The chemical problem at this site is to grip a loop rich in glycine and alanine, which offers mostly backbone, while also suiting the charged and hydrophobic side chains on the helices around it. The target is a bacterial HTH hxlR-type domain-containing protein, and the binder is an antibody Fv.

Target: MQPVKKQGDDSVRSGCPVSLGLDIFGDRWTLLIVRDLMFGGKRHFREMLASEEHISSNILADRLKLLLAQDIVSAAPDPAHAQKVIYRLTEKGVALYPVLMAISEWSYQYRPVEERYLAGHLAGGAADEAEAIADLRRTHLA

Starting Fv: VH: EVQLVESGGGLVQPGGSLRLSCAASEFTLDLYNMSWVRQAPGKGLEWVSVIQYRGFTGYADSVKGRFTISRDSSKNTLYLQMNSLRAEDTAVYYCARSSLFNSFGYWGQGTLVTVSS VL: DIQMTQPPSPLFASVGDRVTITCRASQSVGISLAWYQQKPGKAPKLLIYKASSLYSGVPSRFSGSGSETEFTLTISSLQPDDFATYYCQQGQFLPLTFGQGTKVEIK

Computed backbone of the complex, before any changes:
Amino acid sequence: MQPVKKQGDDSVRSGCPVSLGLDIFGDRWTLLIVRDLMFGGKRHFREMLASEEHISSNILADRLKLLLAQDIVSAAPDPAHAQKVIYRLTEKGVALYPVLMAISEWSYQYRPVEERYLAGHLAGGAADEAEAIADLRRTHLA
Amino acid sequence: EVQLVESGGGLVQPGGSLRLSCAASEFTLDLYNMSWVRQAPGKGLEWVSVIQYRGFTGYADSVKGRFTISRDSSKNTLYLQMNSLRAEDTAVYYCARSSLFNSFGYWGQGTLVTVSS
Amino acid sequence: DIQMTQPPSPLFASVGDRVTITCRASQSVGISLAWYQQKPGKAPKLLIYKASSLYSGVPSRFSGSGSETEFTLTISSLQPDDFATYYCQQGQFLPLTFGQGTKVEIK
Repeated sequence: MQPVKKQGDDSVRSGCPVSLGLDIFGDRWTLLIVRDLMFGGKRHFREMLASEEHISSNILADRLKLLLAQDIVSAAPDPAHAQKVIYRLTEKGVALYPVLMAISEWSYQYRPVEERYLAGHLAGGAADEAEAIADLRRTHLA
Repeated sequence: EVQLVESGGGLVQPGGSLRLSCAASEFTLDLYNMSWVRQAPGKGLEWVSVIQYRGFTGYADSVKGRFTISRDSSKNTLYLQMNSLRAEDTAVYYCARSSLFNSFGYWGQGTLVTVSS
Repeated sequence: DIQMTQPPSPLFASVGDRVTITCRASQSVGISLAWYQQKPGKAPKLLIYKASSLYSGVPSRFSGSGSETEFTLTISSLQPDDFATYYCQQGQFLPLTFGQGTKVEIK
């Protein structure tokens, strides 16, 4: 079923692909939440609160609500902890892997990345993108 | 099949120099993070150096300023130039290709470097 | 630098035993932890990456668990081929660091 353009709808600033992406992850928190799920092995709200960037609980809750509404993240009850929720990436969320890598690559070139972070990323090189995505799919979409 | 073959090891006196080579086959070396990992006789594994696919290099403190990692795209070969060698540099040197989460999925057979007066 | 600490060698075991080897990091490494097997005269072989993910071709009797600072490699039923030295390695930050190794020997 193809999307239907809403008549008189101003909720989207423009149809520009860059603008459309920024409407979702153009803040300083949303892609860090995706990073924590993707690279950090985090699954629970409180684990994401422990990020080095010190996200507040109000911001985390608000950004997770957006990610759920956009079908980038899914949530399910934790069978091991009846009062906890497990967050996972959807297929749409896993598709953000190249976006995070492109941001990192730009930062390696133009930003003062600390030496200790220069071990690299999730993948062992540029050619490992497909394997990294396959690993994420096994982890999140099972 | 992915293969890594180290060469260039041998006996050298303290203060000497040696260049190790690692010939890669069945993959393009420049597209991966590549490391040297060493193991002194009867001892554990010690990471030595990395060259990231974008060209950035990193070194263990014990070798910084003395060792230089490099690569040659035309020969699909990784190098480790070792200068000012010390007895504690005696080890088998492995070439390794990074895999996910900076694990090492592919290793060469190693080449022995002995630094002895 | 992040120190990785394993139990002293050797660890004596018999075929069929459940064997566990722990690894402690001096600071958090998230889930960027790998386990290797090494036999004398051979290069290490990757067993587990990402703390708990089984590497391709590795028997299912091997498993990994843990996060942050405490990790465990488990061999559910030790086989004759499993007598070897096992290393943990953190991949979170440079310098990359290995544990000192734990040799599993026949009892």

All structures, and all verdicts on whether a mutation helps or hurts, are computed rather than measured. H: and L: mark the heavy and light chains, each numbered sequentially, and unprefixed residues belong to the target. Each mutant is built on and compared with the working design, the best so far.

Basically, H:Q52Y pushes predicted binding downward. In CDR-H2, H:Gln52 only grazes Leu118 and Gly120, and tyrosine brushes these plus Tyr108 and Ala119 without settling against any. The ring seems to add bulk for no return, so glutamine stays.

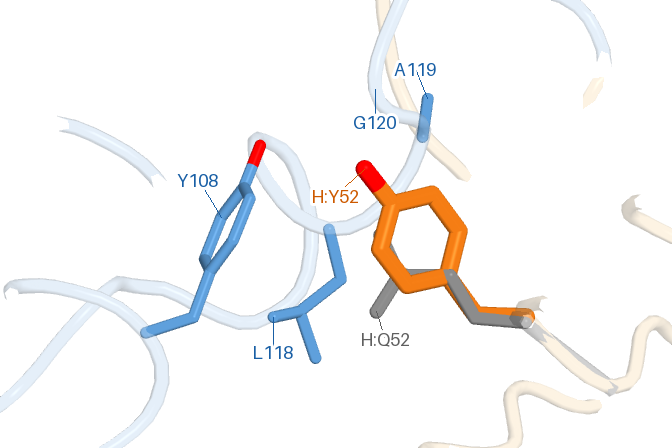
H:Q52Y near Tyr108, Leu118, Ala119 and Gly120, with the old side chain gray, the new one orange and the target blue. The close-ups each come from a single predicted structure, whose polar contacts are dashed; some don't hold up in repeat predictions, and the text doesn't count them.

When H:F56R+L:S32Y is introduced, the modelled complex is tighter. Neither original residue holds a steady contact. Now H:Arg56 in CDR-H2 forms a salt bridge with Glu105 and leans on Tyr108, while L:Tyr32 in CDR-L1 rests against Phe39 and hydrogen-bonds to its backbone. Either could explain the gain, and both enter the working design.

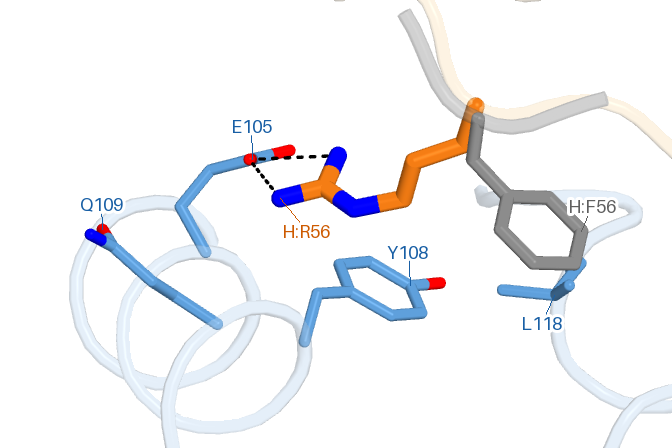
H:F56R with Glu105, Tyr108, Gln109 and Leu118.

If the binder is edited by H:R56S+L:I31N, it is expected to bind less strongly. Serine cannot reach Glu105 or Tyr108, and asparagine gives up the contact between L:Ile31 and Gly41. New contacts from neighbouring CDR-H2 residues apparently fail to compensate, and the pair is dropped.

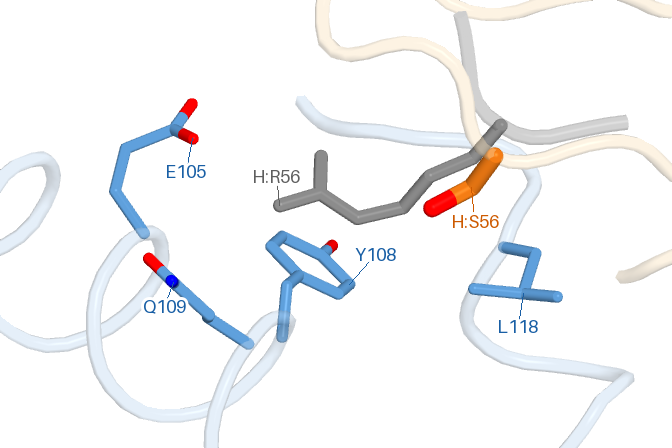
H:R56S with Glu105, Tyr108, Gln109 and Leu118.

L:G30E pushes predicted binding upward. The CDR-L1 glycine hardly reaches Gly40, whereas glutamate lies against Gly40 and Lys42 and forms a salt bridge with the lysine. That attraction probably outweighs having the like-charged Asp36 nearby. The mutation joins the working design.

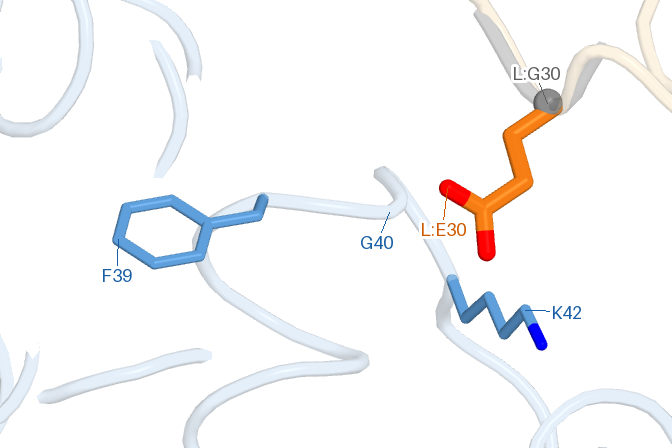
L:G30E with Phe39, Gly40 and Lys42.

When H:Q52Y+H:Y59R is introduced, the modelled complex is weaker. H:Gln52 by now hydrogen-bonds to the Leu118 backbone, and tyrosine extends this to Ala119 while nestling against both. H:Arg59 turns a glancing contact with Glu115 into a salt bridge. These contacts don't explain the loss, though H:Q52Y also loses on its own. Neither mutation is kept.

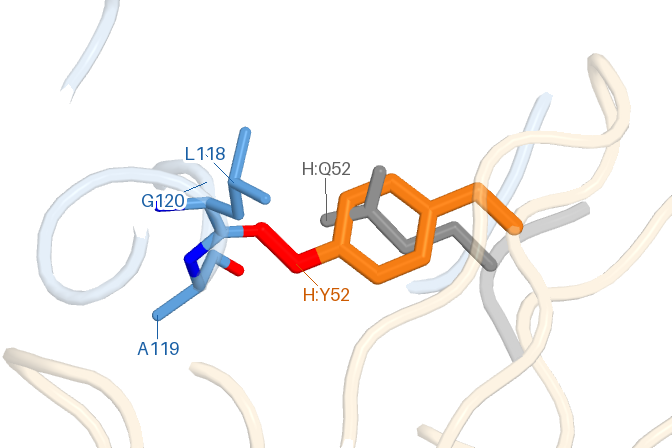
H:Q52Y with Leu118, Ala119 and Gly120.

With H:T57I, the binder is expected to bind just about as strongly. Threonine and isoleucine both merely skim Leu118, so this CDR-H2 side chain seems peripheral. Elsewhere, L:Tyr32 picks up His121 without evident benefit, and the working design is unchanged.

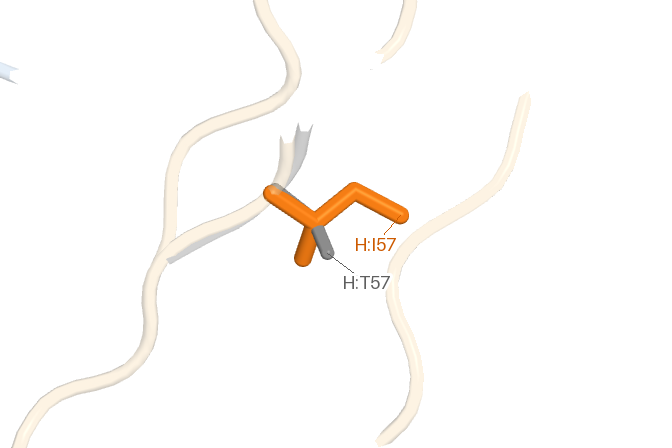
H:T57I, with no target residue close enough to be drawn.

Basically, H:R56L+L:G91E pushes predicted binding far downward. Leucine keeps Tyr108 and adds Leu118, but cannot pair with Glu105. In CDR-L3, where the glycine just brushes Ala119, L:Glu91 makes a backbone hydrogen bond with Gly120. Meanwhile, CDR-H1 loses its backbone bonds to Gly124 and Ala127, suggesting a disturbed fit along the loop. The blame can't be divided, and both mutations are discarded.

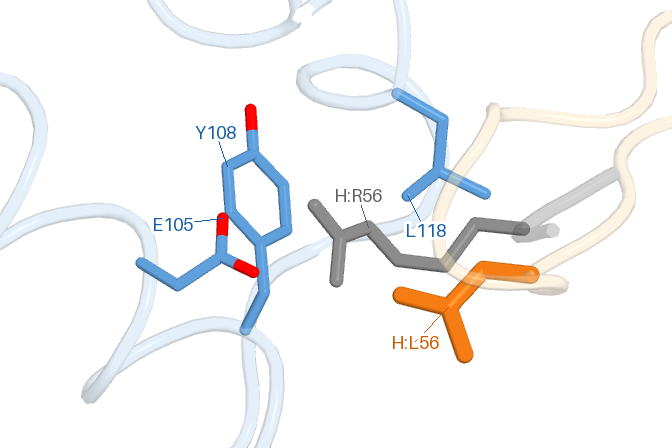
H:R56L with Glu105, Tyr108 and Leu118.

When H:N102Y is introduced, the modelled complex is weaker. In CDR-H3, asparagine hydrogen-bonds to the Ala119 backbone. Tyrosine bonds to the Leu118 backbone instead and presses against Leu118, Ala119 and Ala123, but H:Asn33 and H:Ser98 both let go of Gly124. The large ring may be nudging the loop out of place, and it is not adopted.

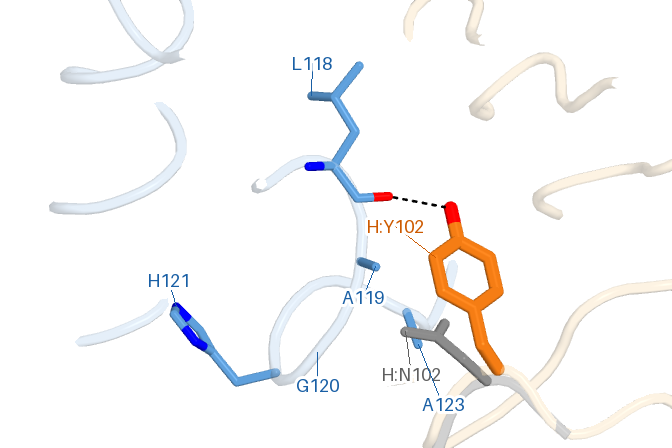
H:N102Y with Leu118, Ala119, Gly120, His121 and Ala123.

If the binder is edited by H:F101Y+H:N102S, it is expected to bind more strongly. H:Tyr101 keeps phenylalanine's side-chain contact and backbone bond with Leu122, and its hydroxyl adds a hydrogen bond to Asp135. H:Ser102 gives up the Ala119 bond and only grazes the loop, while CDR-H2 gains contacts with Leu118 and Glu115. The hydroxyl, the extra room or both may be responsible, and the pair is carried forward.

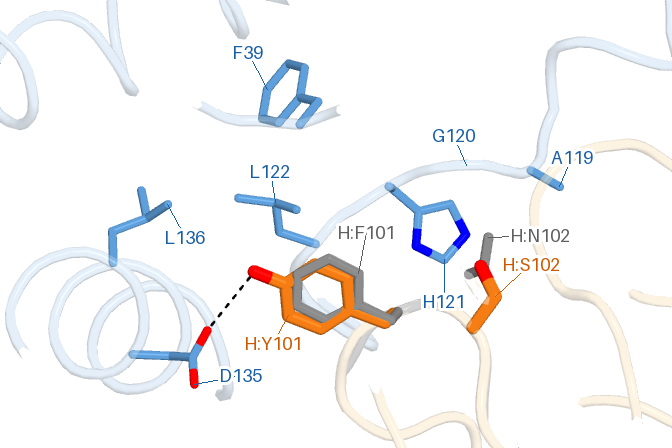
H:F101Y+H:N102S with Phe39, Ala119 through Leu122, Asp135 and Leu136.

H:L100F pushes predicted binding downward. This CDR-H3 leucine sits against Glu131 and Ala132. Phenylalanine keeps Ala132 but trades Glu131 for Asp128, and H:Asn33 and H:Ser98 again lose Gly124. A rigid ring probably fits this helix face less well than a branched chain, so leucine stays.

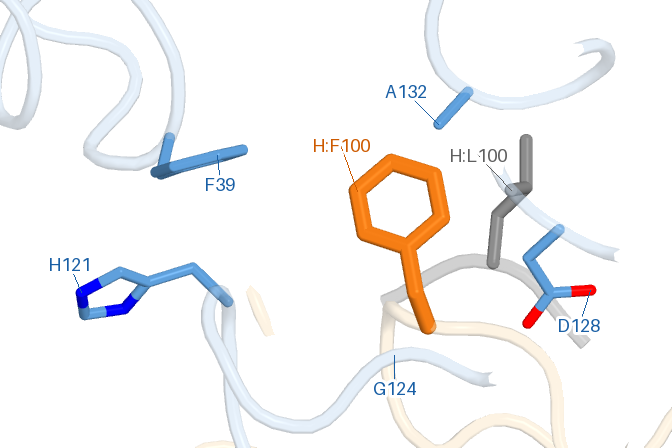
H:L100F, with the old binder laid onto the new pose, near Gly124, Asp128 and Ala132.

When H:Y101E+L:G91Y is introduced, the modelled complex is much weaker. Glutamate touches Ala132 but abandons Leu122, and replaces the hydrogen bond to Asp135 with a like charge beside it. L:Tyr91 loses the backbone bond that the glycine by now makes with Gly120, and CDR-H1 loses its bonds to Gly124 and Ala126. Repulsion and crowding are both plausible causes, and neither mutation is kept.

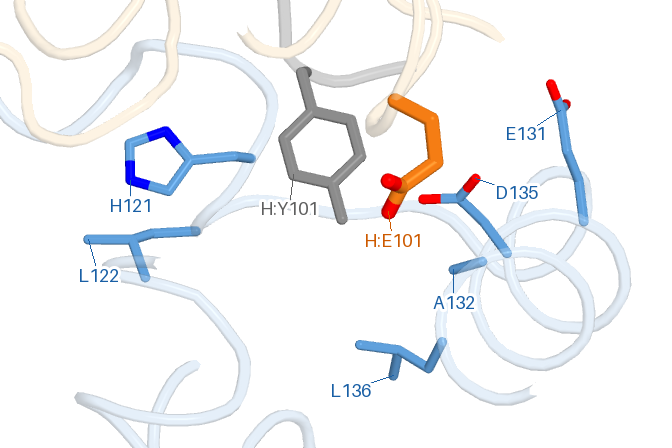
H:Y101E with His121, Leu122, Glu131, Ala132, Asp135 and Leu136.

With H:S99F, the binder is expected to bind about as strongly as before. The CDR-H3 serine lightly touches Leu122 through Gly124 and Asp128, and phenylalanine adds only a brush with Glu131. There seems to be room for a ring but little for it to grip, so serine remains.

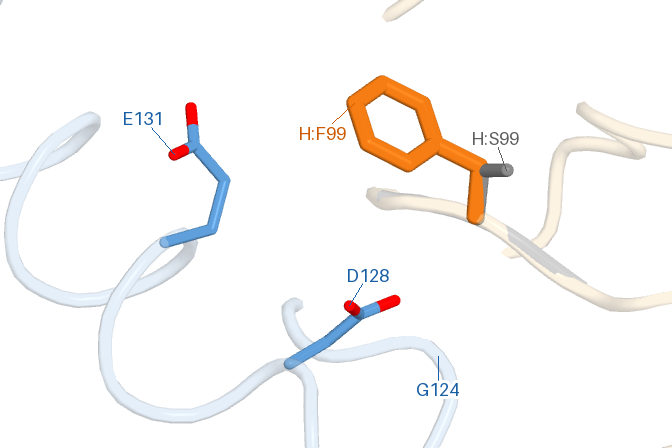
H:S99F with Gly124, Asp128 and Glu131.

Basically, H:R56F pushes predicted binding downward. Phenylalanine preserves the contacts with Tyr108 and Leu118 but forfeits the Glu105 salt bridge, and the bond from H:Tyr101 to Asp135 also lapses. This reversion isolates position H:56, suggesting that arginine's charge supplies something that nonpolar contact alone cannot. Arginine stays.

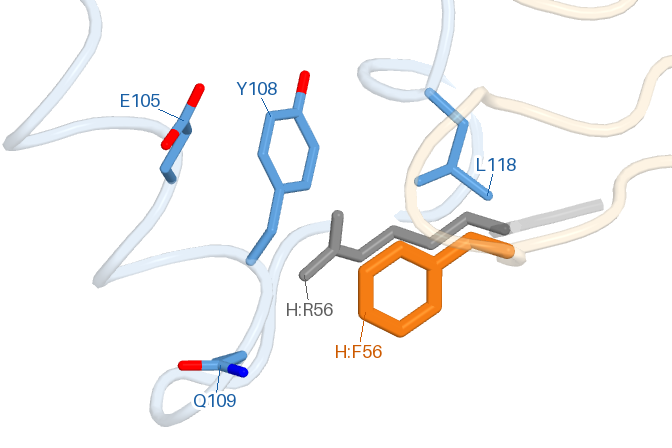
H:R56F with Glu105, Tyr108, Gln109 and Leu118.

When H:R56M+L:I31W is introduced, the modelled complex is weaker. Methionine keeps Leu118 but loses Glu105 and Tyr108. Tryptophan keeps Gly41, trades Gly40 for Thr139 and hydrogen-bonds to the Phe39 backbone, while the neighbouring L:Glu30 parts from Lys42. Losing either salt bridge could account for the drop, and the pair is rejected.

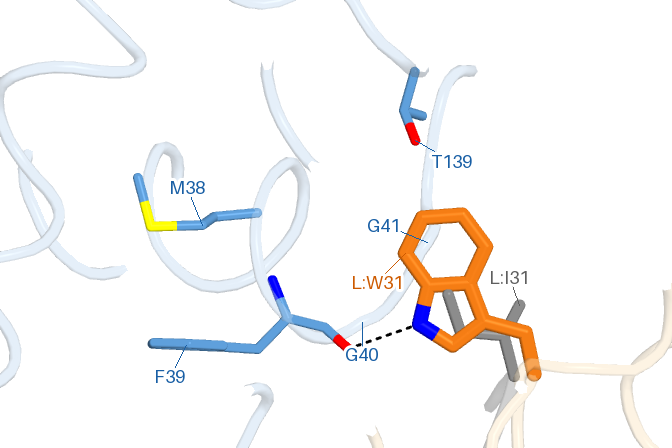
L:I31W with Met38, Phe39, Gly40, Gly41 and Thr139.

The best design overall carries H:F56R+H:F101Y+H:N102S+L:G30E+L:S32Y. It is predicted to bind far better than the start, with a confidently modelled interface.

Final Fv: VH: EVQLVESGGGLVQPGGSLRLSCAASEFTLDLYNMSWVRQAPGKGLEWVSVIQYRGRTGYADSVKGRFTISRDSSKNTLYLQMNSLRAEDTAVYYCARSSLYSSFGYWGQGTLVTVSS VL: DIQMTQPPSPLFASVGDRVTITCRASQSVEIYLAWYQQKPGKAPKLLIYKASSLYSGVPSRFSGSGSETEFTLTISSLQPDDFATYYCQQGQFLPLTFGQGTKVEIK

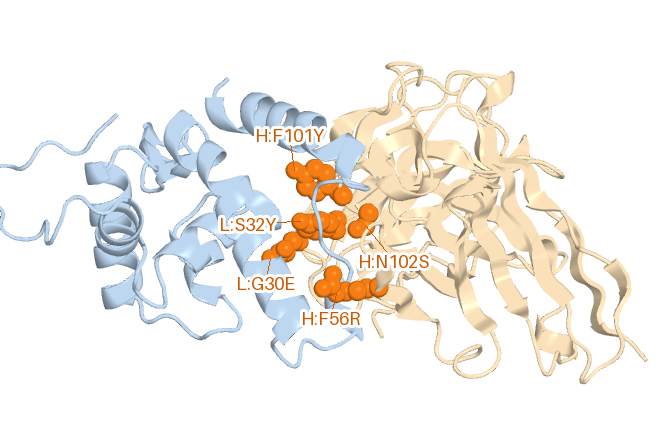
The whole final complex, with the target pale blue, the binder pale orange and the side chains that differ from the start as orange spheres.

The predictions favor a binder that follows the target's backbone from Arg116 to Ala127, with main-chain hydrogen bonds from L:Leu94, L:Gly91, L:Gln92, H:Tyr101, H:Asn33 and H:Leu31. Along this stretch they favor modest side chains: glutamine at H:52, leucine at H:100, serine at H:102 and glycine at L:91, although L:91 is only ever changed alongside another position.

Around the edges, they favor matched charges. Arginines at H:54 and H:56 face Glu105, glutamate at L:30 faces Lys42, and the untested lysines at H:64 and L:50 face Glu115 and Asp135. Of these, H:Arg56 and L:Glu30 have support from single mutations. Tyrosine appears to suit H:101 and L:32, where a ring can rest on Leu122 or Phe39 with a hydrogen-bond partner nearby, though each arrives as half of a pair.

The things to avoid are an uncharged residue at H:56, probably an acid beside Asp135, and aromatic rings at H:52, H:100 or H:102. Extra bulk at H:57 or H:99 is tolerated but brings no predicted gain. Above all, added local contacts are a poor trade in these models when they come with a looser hold on the loop around Gly124.